Engineer: What stands out on this target is a tyrosine on a helix, its ring close to a greasy leucine and within reach of a nanobody's third loop. The target is a DUF596 domain-containing protein from Pasteurella testudinis. Here are the starting sequences, with residues numbered straight along each chain.

Target: MKKIKMDILAKSKGRTFIFLFNYFQQSYGCIEDNPRIKDLFLDFIVELMDKGELRLAYKGEYLIGSHREQVDTLKKAWPTHYNEDDPLFDIDNLWWYAYAPAGPVWIYENGDLIWECPA

Starting nanobody: QVQLVESGGGLVQAGGSLRLSCAASRRTSKFKFVAWFRQAPGKEREFVAKIRSKDGKTTYGDSVKGRFTISRDNAEYLVYLQMDSLKPEDTAVYYCAADVSLDEDDPFDFDMYWGQGTQVTVSS

The predicted pose of the binder on its target:
């Protein structure tokens, strides 16, 4: 995994995807300027899952399927546009808390888990 | 730790009014915004209203626009949701949520806090 991605992970691990996505945007461009940011970010989540850094869950239950199939849940629900004033479209903040269909369960080397998926 | 406390919920007849309040446990908390959501049993969480702290800009969900008003009392560090012309469909648990800055010098060092919820029941 590239050094930039390792730094983003280190800053974000243990927290909601809001932090992972916001730090990702600092390196890869913001949602308003980079039309590819969604696909780049979703690919990053698959990479983290493949490396055993996290699993996806929703309301206390792990998602099922391949890592790509699970991430496609986020892709299908991704807002059609950005609007910071409407939580249905506020992908930088409230959308993750209020409407995201999945979030992370962080996995540590000692086997500890931190659940930050939507409740 | 910041705690949010909702109050003002209760039972009201259709056409009536209620005023909900959201208070932070600390008067000096630096909010980026305060929002209200609601959820009825078996339904998805619904956005109700949001007020942005910087400029007071308000946003409303389509189902409540024109009937509900979100406002802020900066002197009391309180956020209100005035709910007028209530309908049975407004029956839900109402939650306030706030985005709290943890470090003024880092725009990414924030966290989201949710209140415990207050029940609003609108009888027909």
């Amino acid at each position: 995994m590239k050094k930039i991605k390792m730094d983003i992970l280190a800053k974000s691990k243990g927290r909601t995807f809001i932090f992972l996505f916001n730090y990702f945007q600092q390196s890869y461009g913001c949602i308003e300027d980079n039309p590819r940011i969604k696909d780049l970010f979703l690919d990053f989540i698959v990479e983290l899952m493949d490396k055993g850094e996290l699993r996806l869950a929703y309301k206390g239950e792990y998602l099922i399927g391949s890592h790509r199939e699970q991430v496609d849940t986020l892709k299908k629900a991704w807002p059609t546009h950005y609007n910071e004033d409407d939580p249905l479209f506020d992908i930088d903040n409230l959308w993750w808390y209020a409407y995201a269909p999945a979030g992370p369960v962080w996995i540590y080397e000692n086997g500890d888990l931190i659940w930050e998926c939507p409740a | 730790q910041v705690q949010l406390v909702e109050s003002g919920g209760g039972l009201v007849q259709a056409g009536g009014s209620l005023r909900l309040s959201c208070a932070a446990s600390r008067r000096t908390s630096k909010f980026k915004f305060v929002a209200w959501f609601r959820q009825a049993p078996g339904k998805e969480r619904e956005f109700v209203a949001k007020i942005r702290s910087k400029d007071g800009k308000t946003t409303y969900g389509d189902s409540v626009k024109g009937r509900f008003t979100i406002s802020r009392d900066n002197a009391e560090y309180l956020v209100y949701l005035q709910m007028d012309s209530l309908k049975p469909e407004d029956t839900a648990v109402y939650y306030c949520a706030a985005d709290v800055s943890l470090d003024e010098d880092d725009p990414f060092d924030f966290d989201m806090y949710w209140g415990q919820g207050t029940q609003v029941t609108v009888s027909s």

What surrounds that tyrosine in the starting design?

Analyst: It is the target's Tyr97, one helical turn from its Leu94. The binder's Met112 and Trp114 pack on it, while binder Phe33 covers the target's Asn93 and Leu94. To one side lie the target's acidic Glu84 and Asp85, faced by the binder's Lys50, Arg52 and Lys57. To the other are the target's Arg15, Phe19 and Tyr23, near the far end of CDR3. Structures and changes in binding alike are computed, not measured, and whether any of these designs binds is unknown.

Engineer: The first candidate carries the mutation Met112→Phe, in CDR3. What happens when the flexible side chain beside Tyr97 becomes a ring?

Analyst: Predicted affinity increases, and the candidate becomes the incumbent. Met112 packs on the target's Leu94 and Tyr97 and has a backbone hydrogen bond to Tyr97; Phe112 is modelled packing on Tyr97 alone. Elsewhere, binder Phe110 gains packing on the target's Phe19, while binder Asp109 loses its salt bridge with Arg15. Aromatic packing against the tyrosine probably helps.

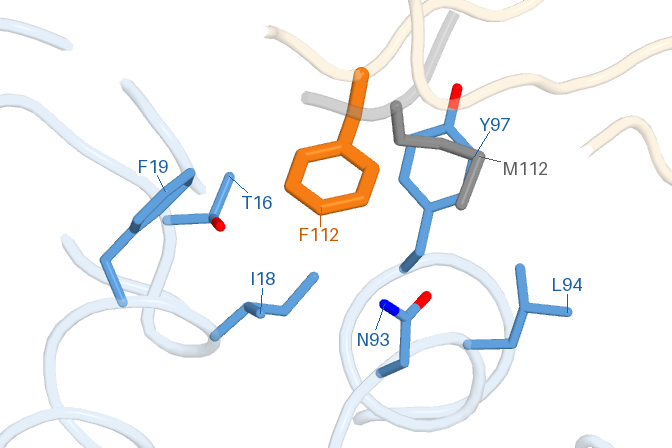
Met112→Phe near the target's Leu94 and Tyr97, with the old side chain in gray, the new one in orange and the target's residues in blue. These views use one predicted model apiece and draw its polar contacts as dashes; a bond that most other predictions lack is treated as absent in the text.

Engineer: Next is Lys57→Arg in CDR2, facing the target's acidic loop. Does one positive charge do as well as another?

Analyst: It ranks about level with the incumbent, which stays in place. Lys57 forms a salt bridge with the target's Asp85, and Arg57 forms the same one. The preserved charge pairing likely explains why so little changes.

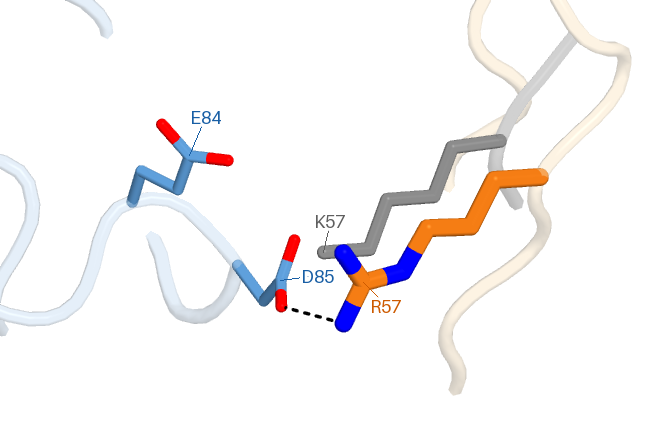
Lys57→Arg beside the target's Glu84 and Asp85.

Engineer: The following candidate pairs Lys57→Arg with Phe108→Asp, in CDR3. What does an acid do where a phenylalanine sat near the target's Tyr23?

Analyst: The pair ranks higher than the incumbent and replaces it. Arg57 keeps the salt bridge with Asp85. Phe108 packs on Tyr23; Asp108 instead has a hydrogen bond to Tyr23 and a backbone hydrogen bond to the target's Arg15. Since Lys57→Arg alone is roughly neutral, the gain probably owes more to Asp108, though that mutation isn't tested by itself. A polar side chain plausibly suits the tyrosine's hydroxyl.

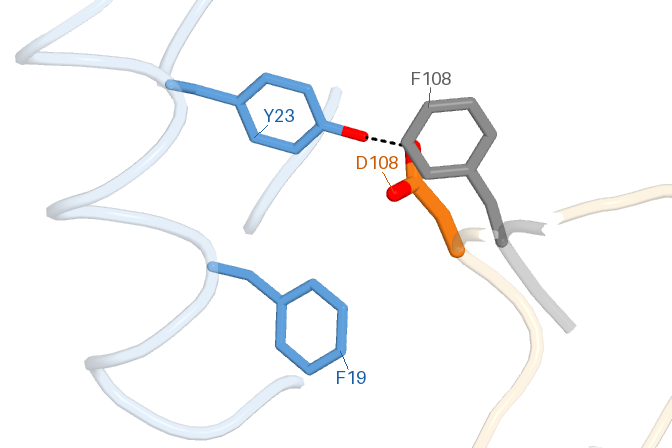
Phe108→Asp near the target's Phe19 and Tyr23.

Engineer: Two positions along CDR3, the mutation is Phe110→Gln. Can a polar chain serve against the target's Phe19?

Analyst: Predicted affinity decreases sharply, so the incumbent stays. Phe110 packs on Phe19 and has a backbone hydrogen bond to Arg15. With Gln110 that hydrogen bond is gone and little contact with Phe19 remains. A polar amide is likely a poor partner for an aromatic ring.

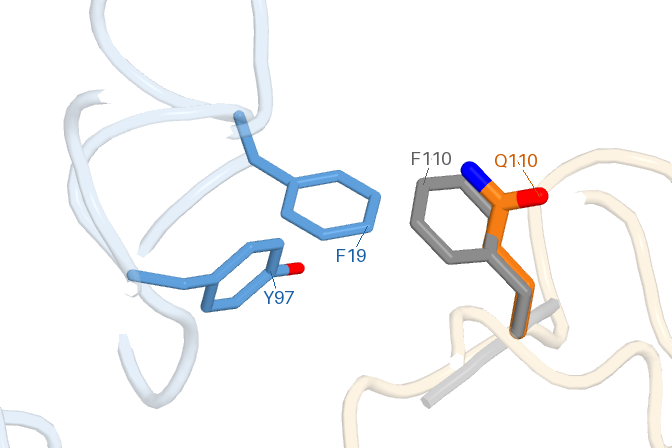
Phe110→Gln near the target's Phe19 and Tyr97.

Engineer: Now two mutations together: Phe33→Tyr in CDR1 and Phe112→Tyr in CDR3. Each adds a hydroxyl to a ring. Is that tolerated?

Analyst: This candidate ranks far lower, and the incumbent is retained. In the incumbent, Phe33 packs on Leu94, and Phe112 on Leu94 and Tyr97. For the double mutant the model settles on no reliable placement of either tyrosine, so the contacts can't say why it fails, or which mutation matters more. An extra polar group in a greasy pocket is one possible cost.

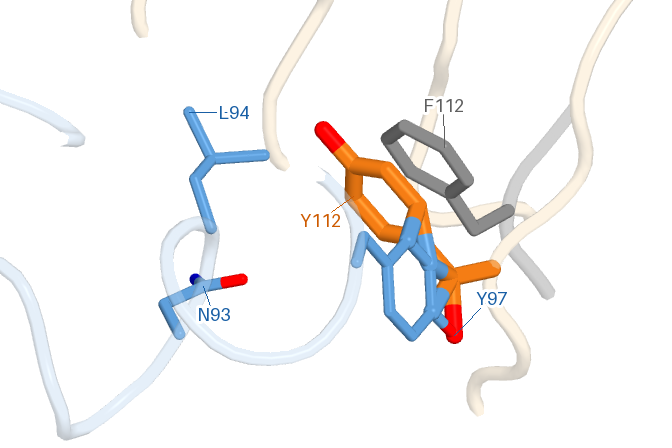
Phe112→Tyr near the target's Asn93, Leu94 and Tyr97.

Engineer: The next pair is Lys50→Thr in CDR2 with Phe110→Tyr in CDR3. How does it fare?

Analyst: Predicted affinity falls a long way, and the incumbent holds. Lys50's side chain hydrogen-bonds to the backbone of the target's Glu84 and packs on Leu94; Thr50 is left with only a trace of contact with Leu94. Tyr110 keeps both the packing on Phe19 and the backbone hydrogen bond to Arg15. Binder Phe112 also loses Leu94. The shorter, uncharged threonine is the likelier culprit, but the two mutations are never separated.

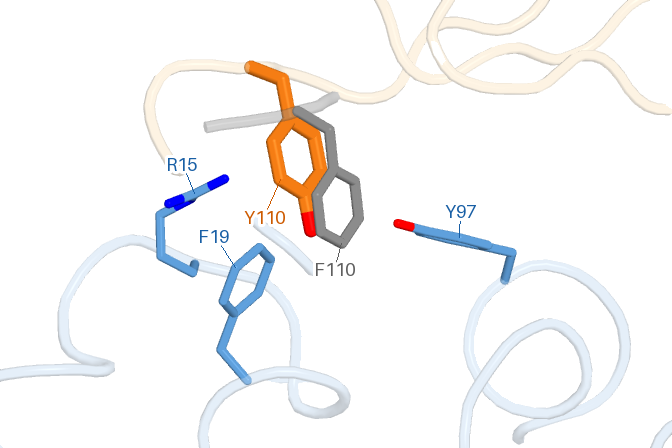
Phe110→Tyr near the target's Arg15, Phe19 and Tyr97.

Engineer: Here Phe33→Val stands alone in CDR1. Is a smaller greasy side chain enough over Leu94?

Analyst: It ranks lower than the incumbent, which remains. Phe33 packs on Leu94, whereas Val33 only grazes Asn93 and Leu94. Lys50 picks up a salt bridge with the target's Asp90, yet the overall prediction is still worse. Valine is greasy too, so lost size is the probable problem.

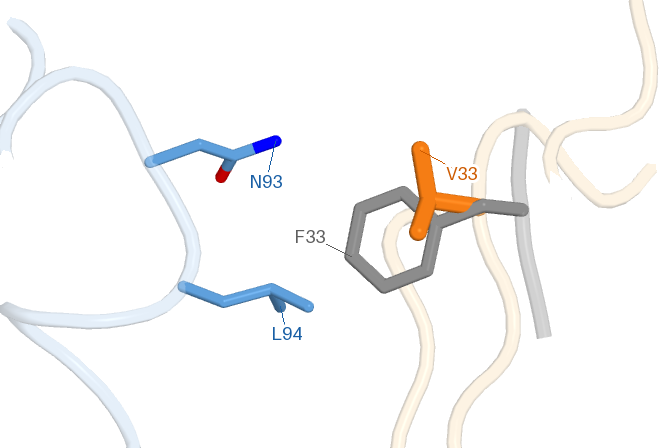
Phe33→Val near the target's Asn93 and Leu94.

Engineer: Next, Arg52→Ile in CDR2 comes with Phe112→Ile in CDR3. What do two branched, greasy side chains do here?

Analyst: The prediction is much worse, and the incumbent is unchanged. Arg52 has a salt bridge with Glu84, which an uncharged isoleucine can't form. Phe112 packs on Leu94 and Tyr97, and isoleucine has no ring to offer them. Neither new side chain is placed with confidence, so the blame can't be divided.

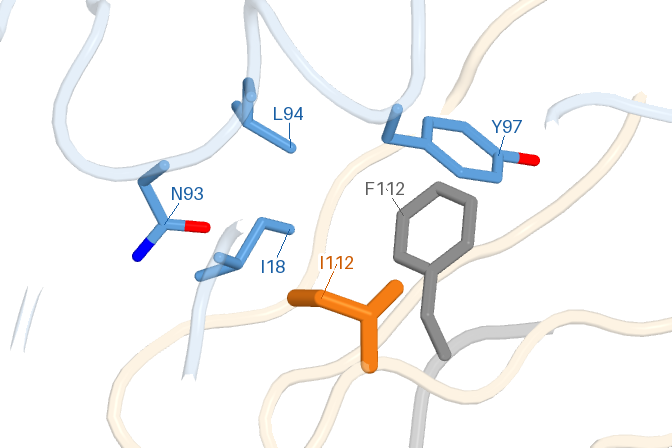
Phe112→Ile near the target's Ile18, Asn93, Leu94 and Tyr97.

Engineer: Then Phe112→Val by itself gives a cleaner look at that CDR3 position. What does it show?

Analyst: Predicted affinity decreases greatly, and the incumbent carries on. Val112 leaves Leu94 and Tyr97 and packs on the target's Ile18. New polar contacts appear nearby, including a salt bridge between binder Asp109 and Arg15, but they don't rescue the ranking. Valine is probably too small, and lacks the ring, to replace phenylalanine at Tyr97.

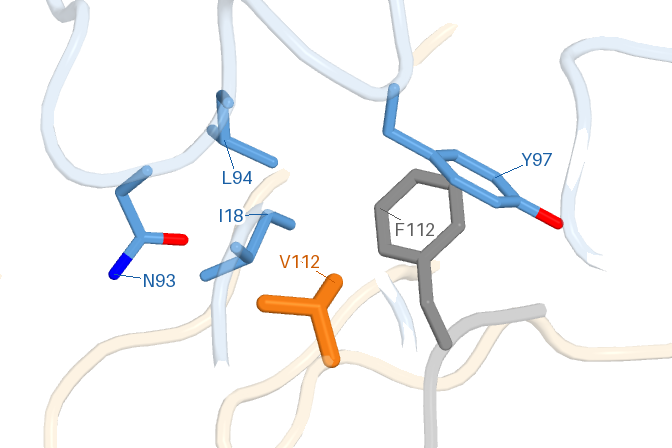
Phe112→Val near the target's Ile18, Asn93, Leu94 and Tyr97.

Engineer: Another pair: Lys50→Val in CDR2 and Phe112→Ile in CDR3. Does losing the lysine's charge matter?

Analyst: The candidate ranks far below the incumbent, which stays. Lys50 has its side-chain hydrogen bond to the backbone of Glu84 and its packing on Leu94; valine can't make that hydrogen bond. Isoleucine again replaces the ring at 112. With no dependable pose for either residue, the lysine's own share remains unknown.

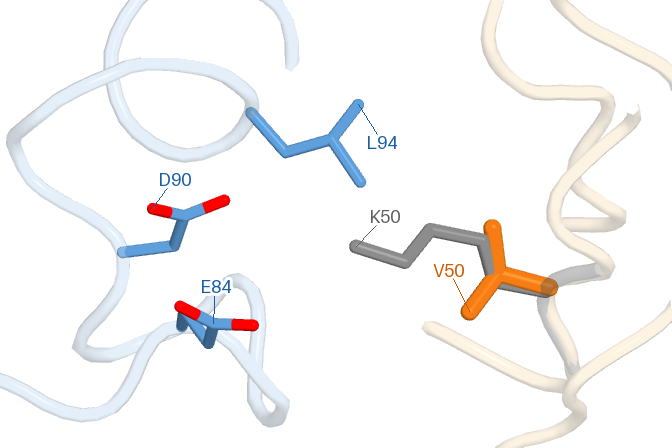
Lys50→Val, laid onto the earlier design's pose, near the target's Glu84, Asp90 and Leu94.

Engineer: Back to CDR3 with Phe110→Leu, greasy but not aromatic. Does it hold on to Phe19?

Analyst: No; it ranks lower, and the incumbent is kept. Leu110 retains the backbone hydrogen bond to Arg15 but loses the packing on Phe19. Asp108 next door also gives up its hydrogen bonds to Arg15 and Tyr23, while Asp109 gains a salt bridge with Arg15. The missing ring is a reasonable explanation, since leucine is greasy as well.

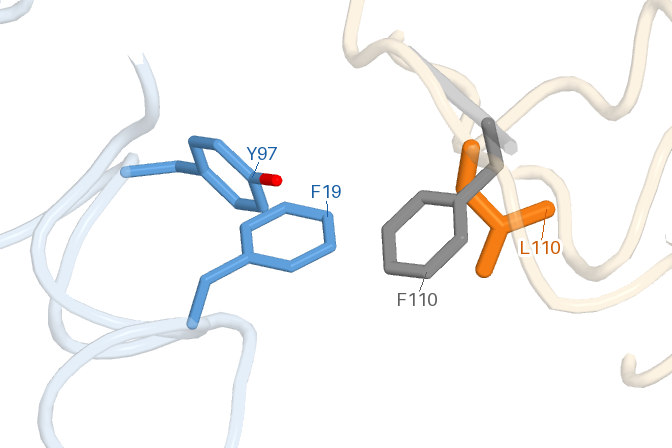
Phe110→Leu near the target's Phe19 and Tyr97.

Engineer: Two CDR2 mutations come next, Lys50→Arg and Thr59→Tyr. The first keeps the charge, and the second adds bulk. What is the result?

Analyst: Predicted affinity drops heavily, so the incumbent stands. Locally that is surprising: Arg50 keeps both of lysine's contacts and adds a salt bridge with Asp85, and Tyr59 packs on the target's Asp85 and Asp86, where Thr59 packs on Asp85 alone. However, Phe112 loses Leu94, and Arg45 loses its backbone hydrogen bond to the target's Tyr99. Added bulk may disturb the fit, but the contacts don't settle it, nor which mutation is responsible.

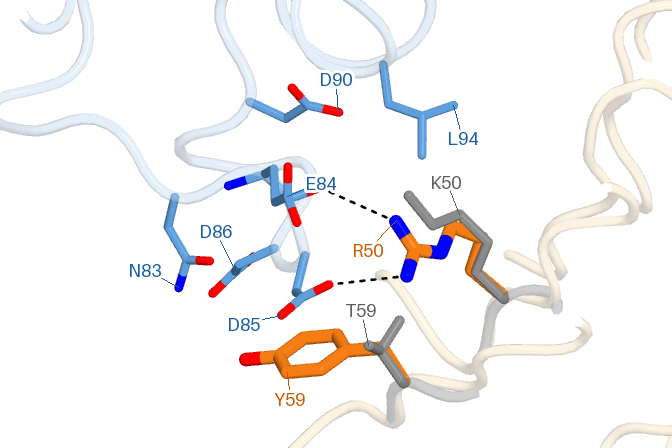
Lys50→Arg and Thr59→Tyr near the target's Asn83, Glu84, Asp85, Asp86, Asp90 and Leu94.

Engineer: Phe33→Ser returns to CDR1, now with a small polar side chain. What becomes of the contact with Leu94?

Analyst: It ranks far lower, leaving the incumbent in place. Phe33's packing on Leu94 disappears, and Ser33 has no lasting contact with the target. Asp108 also loses its backbone hydrogen bond to Arg15. Serine is likely too small and too polar to cover a leucine.

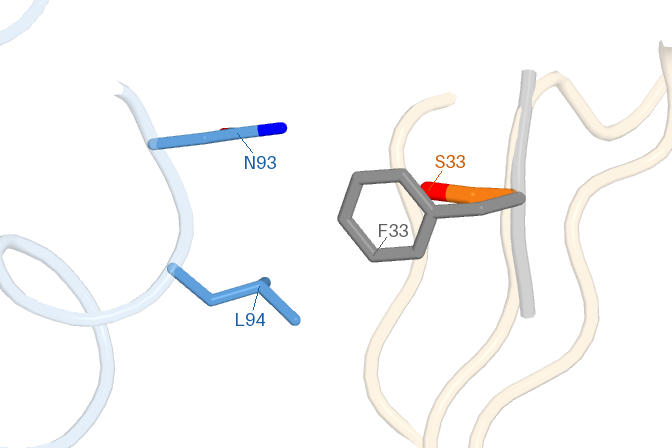
Phe33→Ser near the target's Asn93 and Leu94.

Engineer: The next candidate combines Phe33→His in CDR1 with Phe112→Asp in CDR3. Can polar groups work at both places?

Analyst: Predicted affinity is much reduced, and the incumbent remains. Both phenylalanines pack on Leu94, and Phe112 on Tyr97 too. Neither replacement is confidently placed. A charged aspartate is an unlikely match for that greasy patch, but the separate effect of histidine can't be read from this pair.

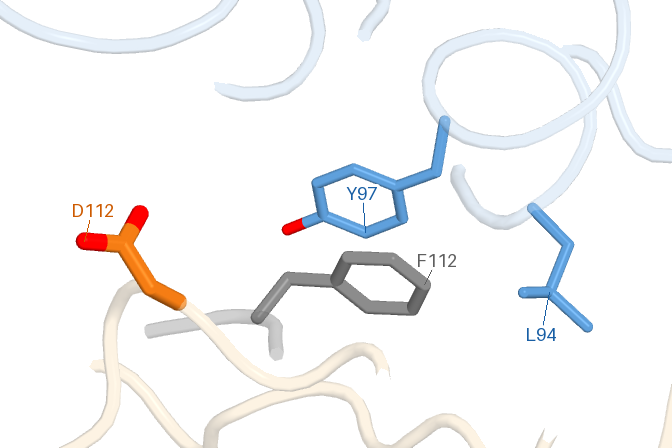
Phe112→Asp, laid onto the earlier design's pose, near the target's Leu94 and Tyr97.

Engineer: Asp99→Glu, at the start of CDR3, keeps the acid and lengthens its arm. Does that extra reach change anything?

Analyst: Yes: the candidate ranks higher and becomes the incumbent. Asp99 hydrogen-bonds to the target's Asn93 and Tyr97. Glu99 keeps both bonds and also packs on Tyr97, while Asp108 gains packing on Phe19. The longer side chain probably adds contact without giving up the acid's polar role.

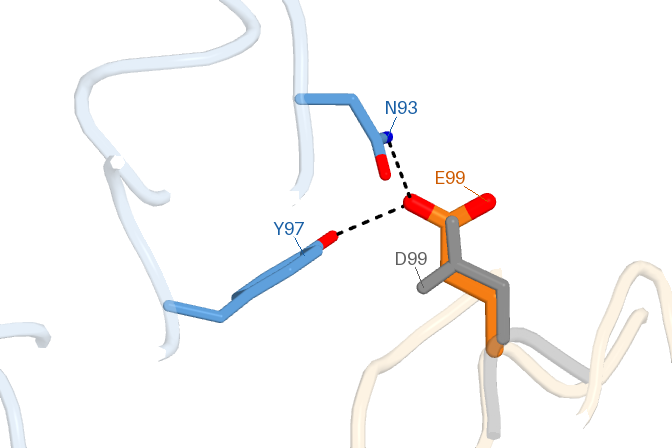
Asp99→Glu near the target's Asn93 and Tyr97.

Engineer: On that background comes Phe112→Asn. Could an amide do the job beside Tyr97?

Analyst: The ranking falls steeply, and the incumbent is kept. Asn112 still packs on Tyr97 but loses Leu94. Glu99 loses its contacts with Tyr97, and Asp108 its packing on Phe19. Lys50 and Thr59 gain side-chain hydrogen bonds to the backbones of Glu84 and Asp85, without making up the difference. A small polar amide likely fills this greasy spot poorly.

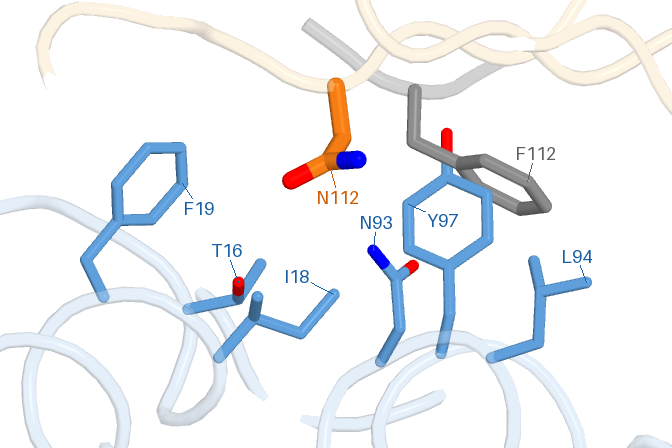
Phe112→Asn near the target's Thr16, Ile18, Phe19, Asn93, Leu94 and Tyr97.

Engineer: Which design finishes best, and what does this target want from a binder?

Analyst: The best is the incumbent with Lys57→Arg, Asp99→Glu, Phe108→Asp and Met112→Phe. It is predicted to bind far better than the start.

Final nanobody: QVQLVESGGGLVQAGGSLRLSCAASRRTSKFKFVAWFRQAPGKEREFVAKIRSKDGRTTYGDSVKGRFTISRDNAEYLVYLQMDSLKPEDTAVYYCAAEVSLDEDDPDDFDFYWGQGTQVTVSS

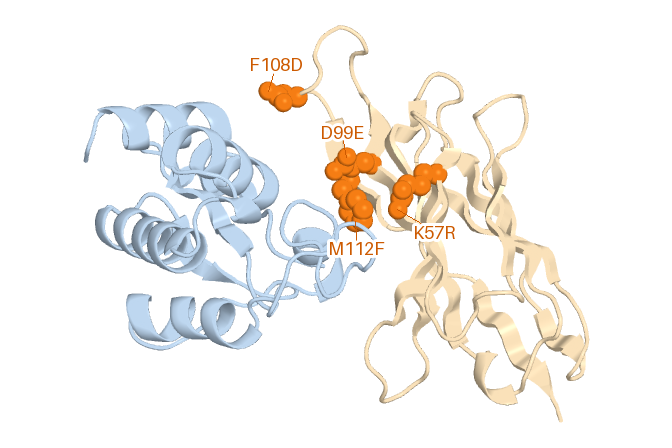
The whole final complex, with the target in pale blue, the binder in pale orange and the side chains that differ from the start as orange spheres.

Engineer: And the lessons, position by position?

Analyst: The predictions favor phenylalanine at three binder positions. Phe112 covers Leu94 and Tyr97; valine and asparagine fail badly there alone, and tyrosine, isoleucine and aspartate fail in pairs. Phe33 covers Leu94, where valine is worse and serine much worse. Phe110 meets Phe19, where leucine is worse and glutamine much worse; tyrosine keeps the contact but is tried only alongside Lys50→Thr.

Around these rings, they favor acids that can hydrogen-bond: Glu99 towards Asn93 and Tyr97, and, with less certainty, Asp108 towards Tyr23. Facing the target's acidic loop, a positive charge at 57 suits Asp85, as lysine or arginine. Keeping Lys50, Arg52 and Thr59 is the cautious choice, because every change there comes within a losing pair.

What to avoid is shrinking the three phenylalanines or making them polar, and trusting a new contact at the edge to repay a loss at the center.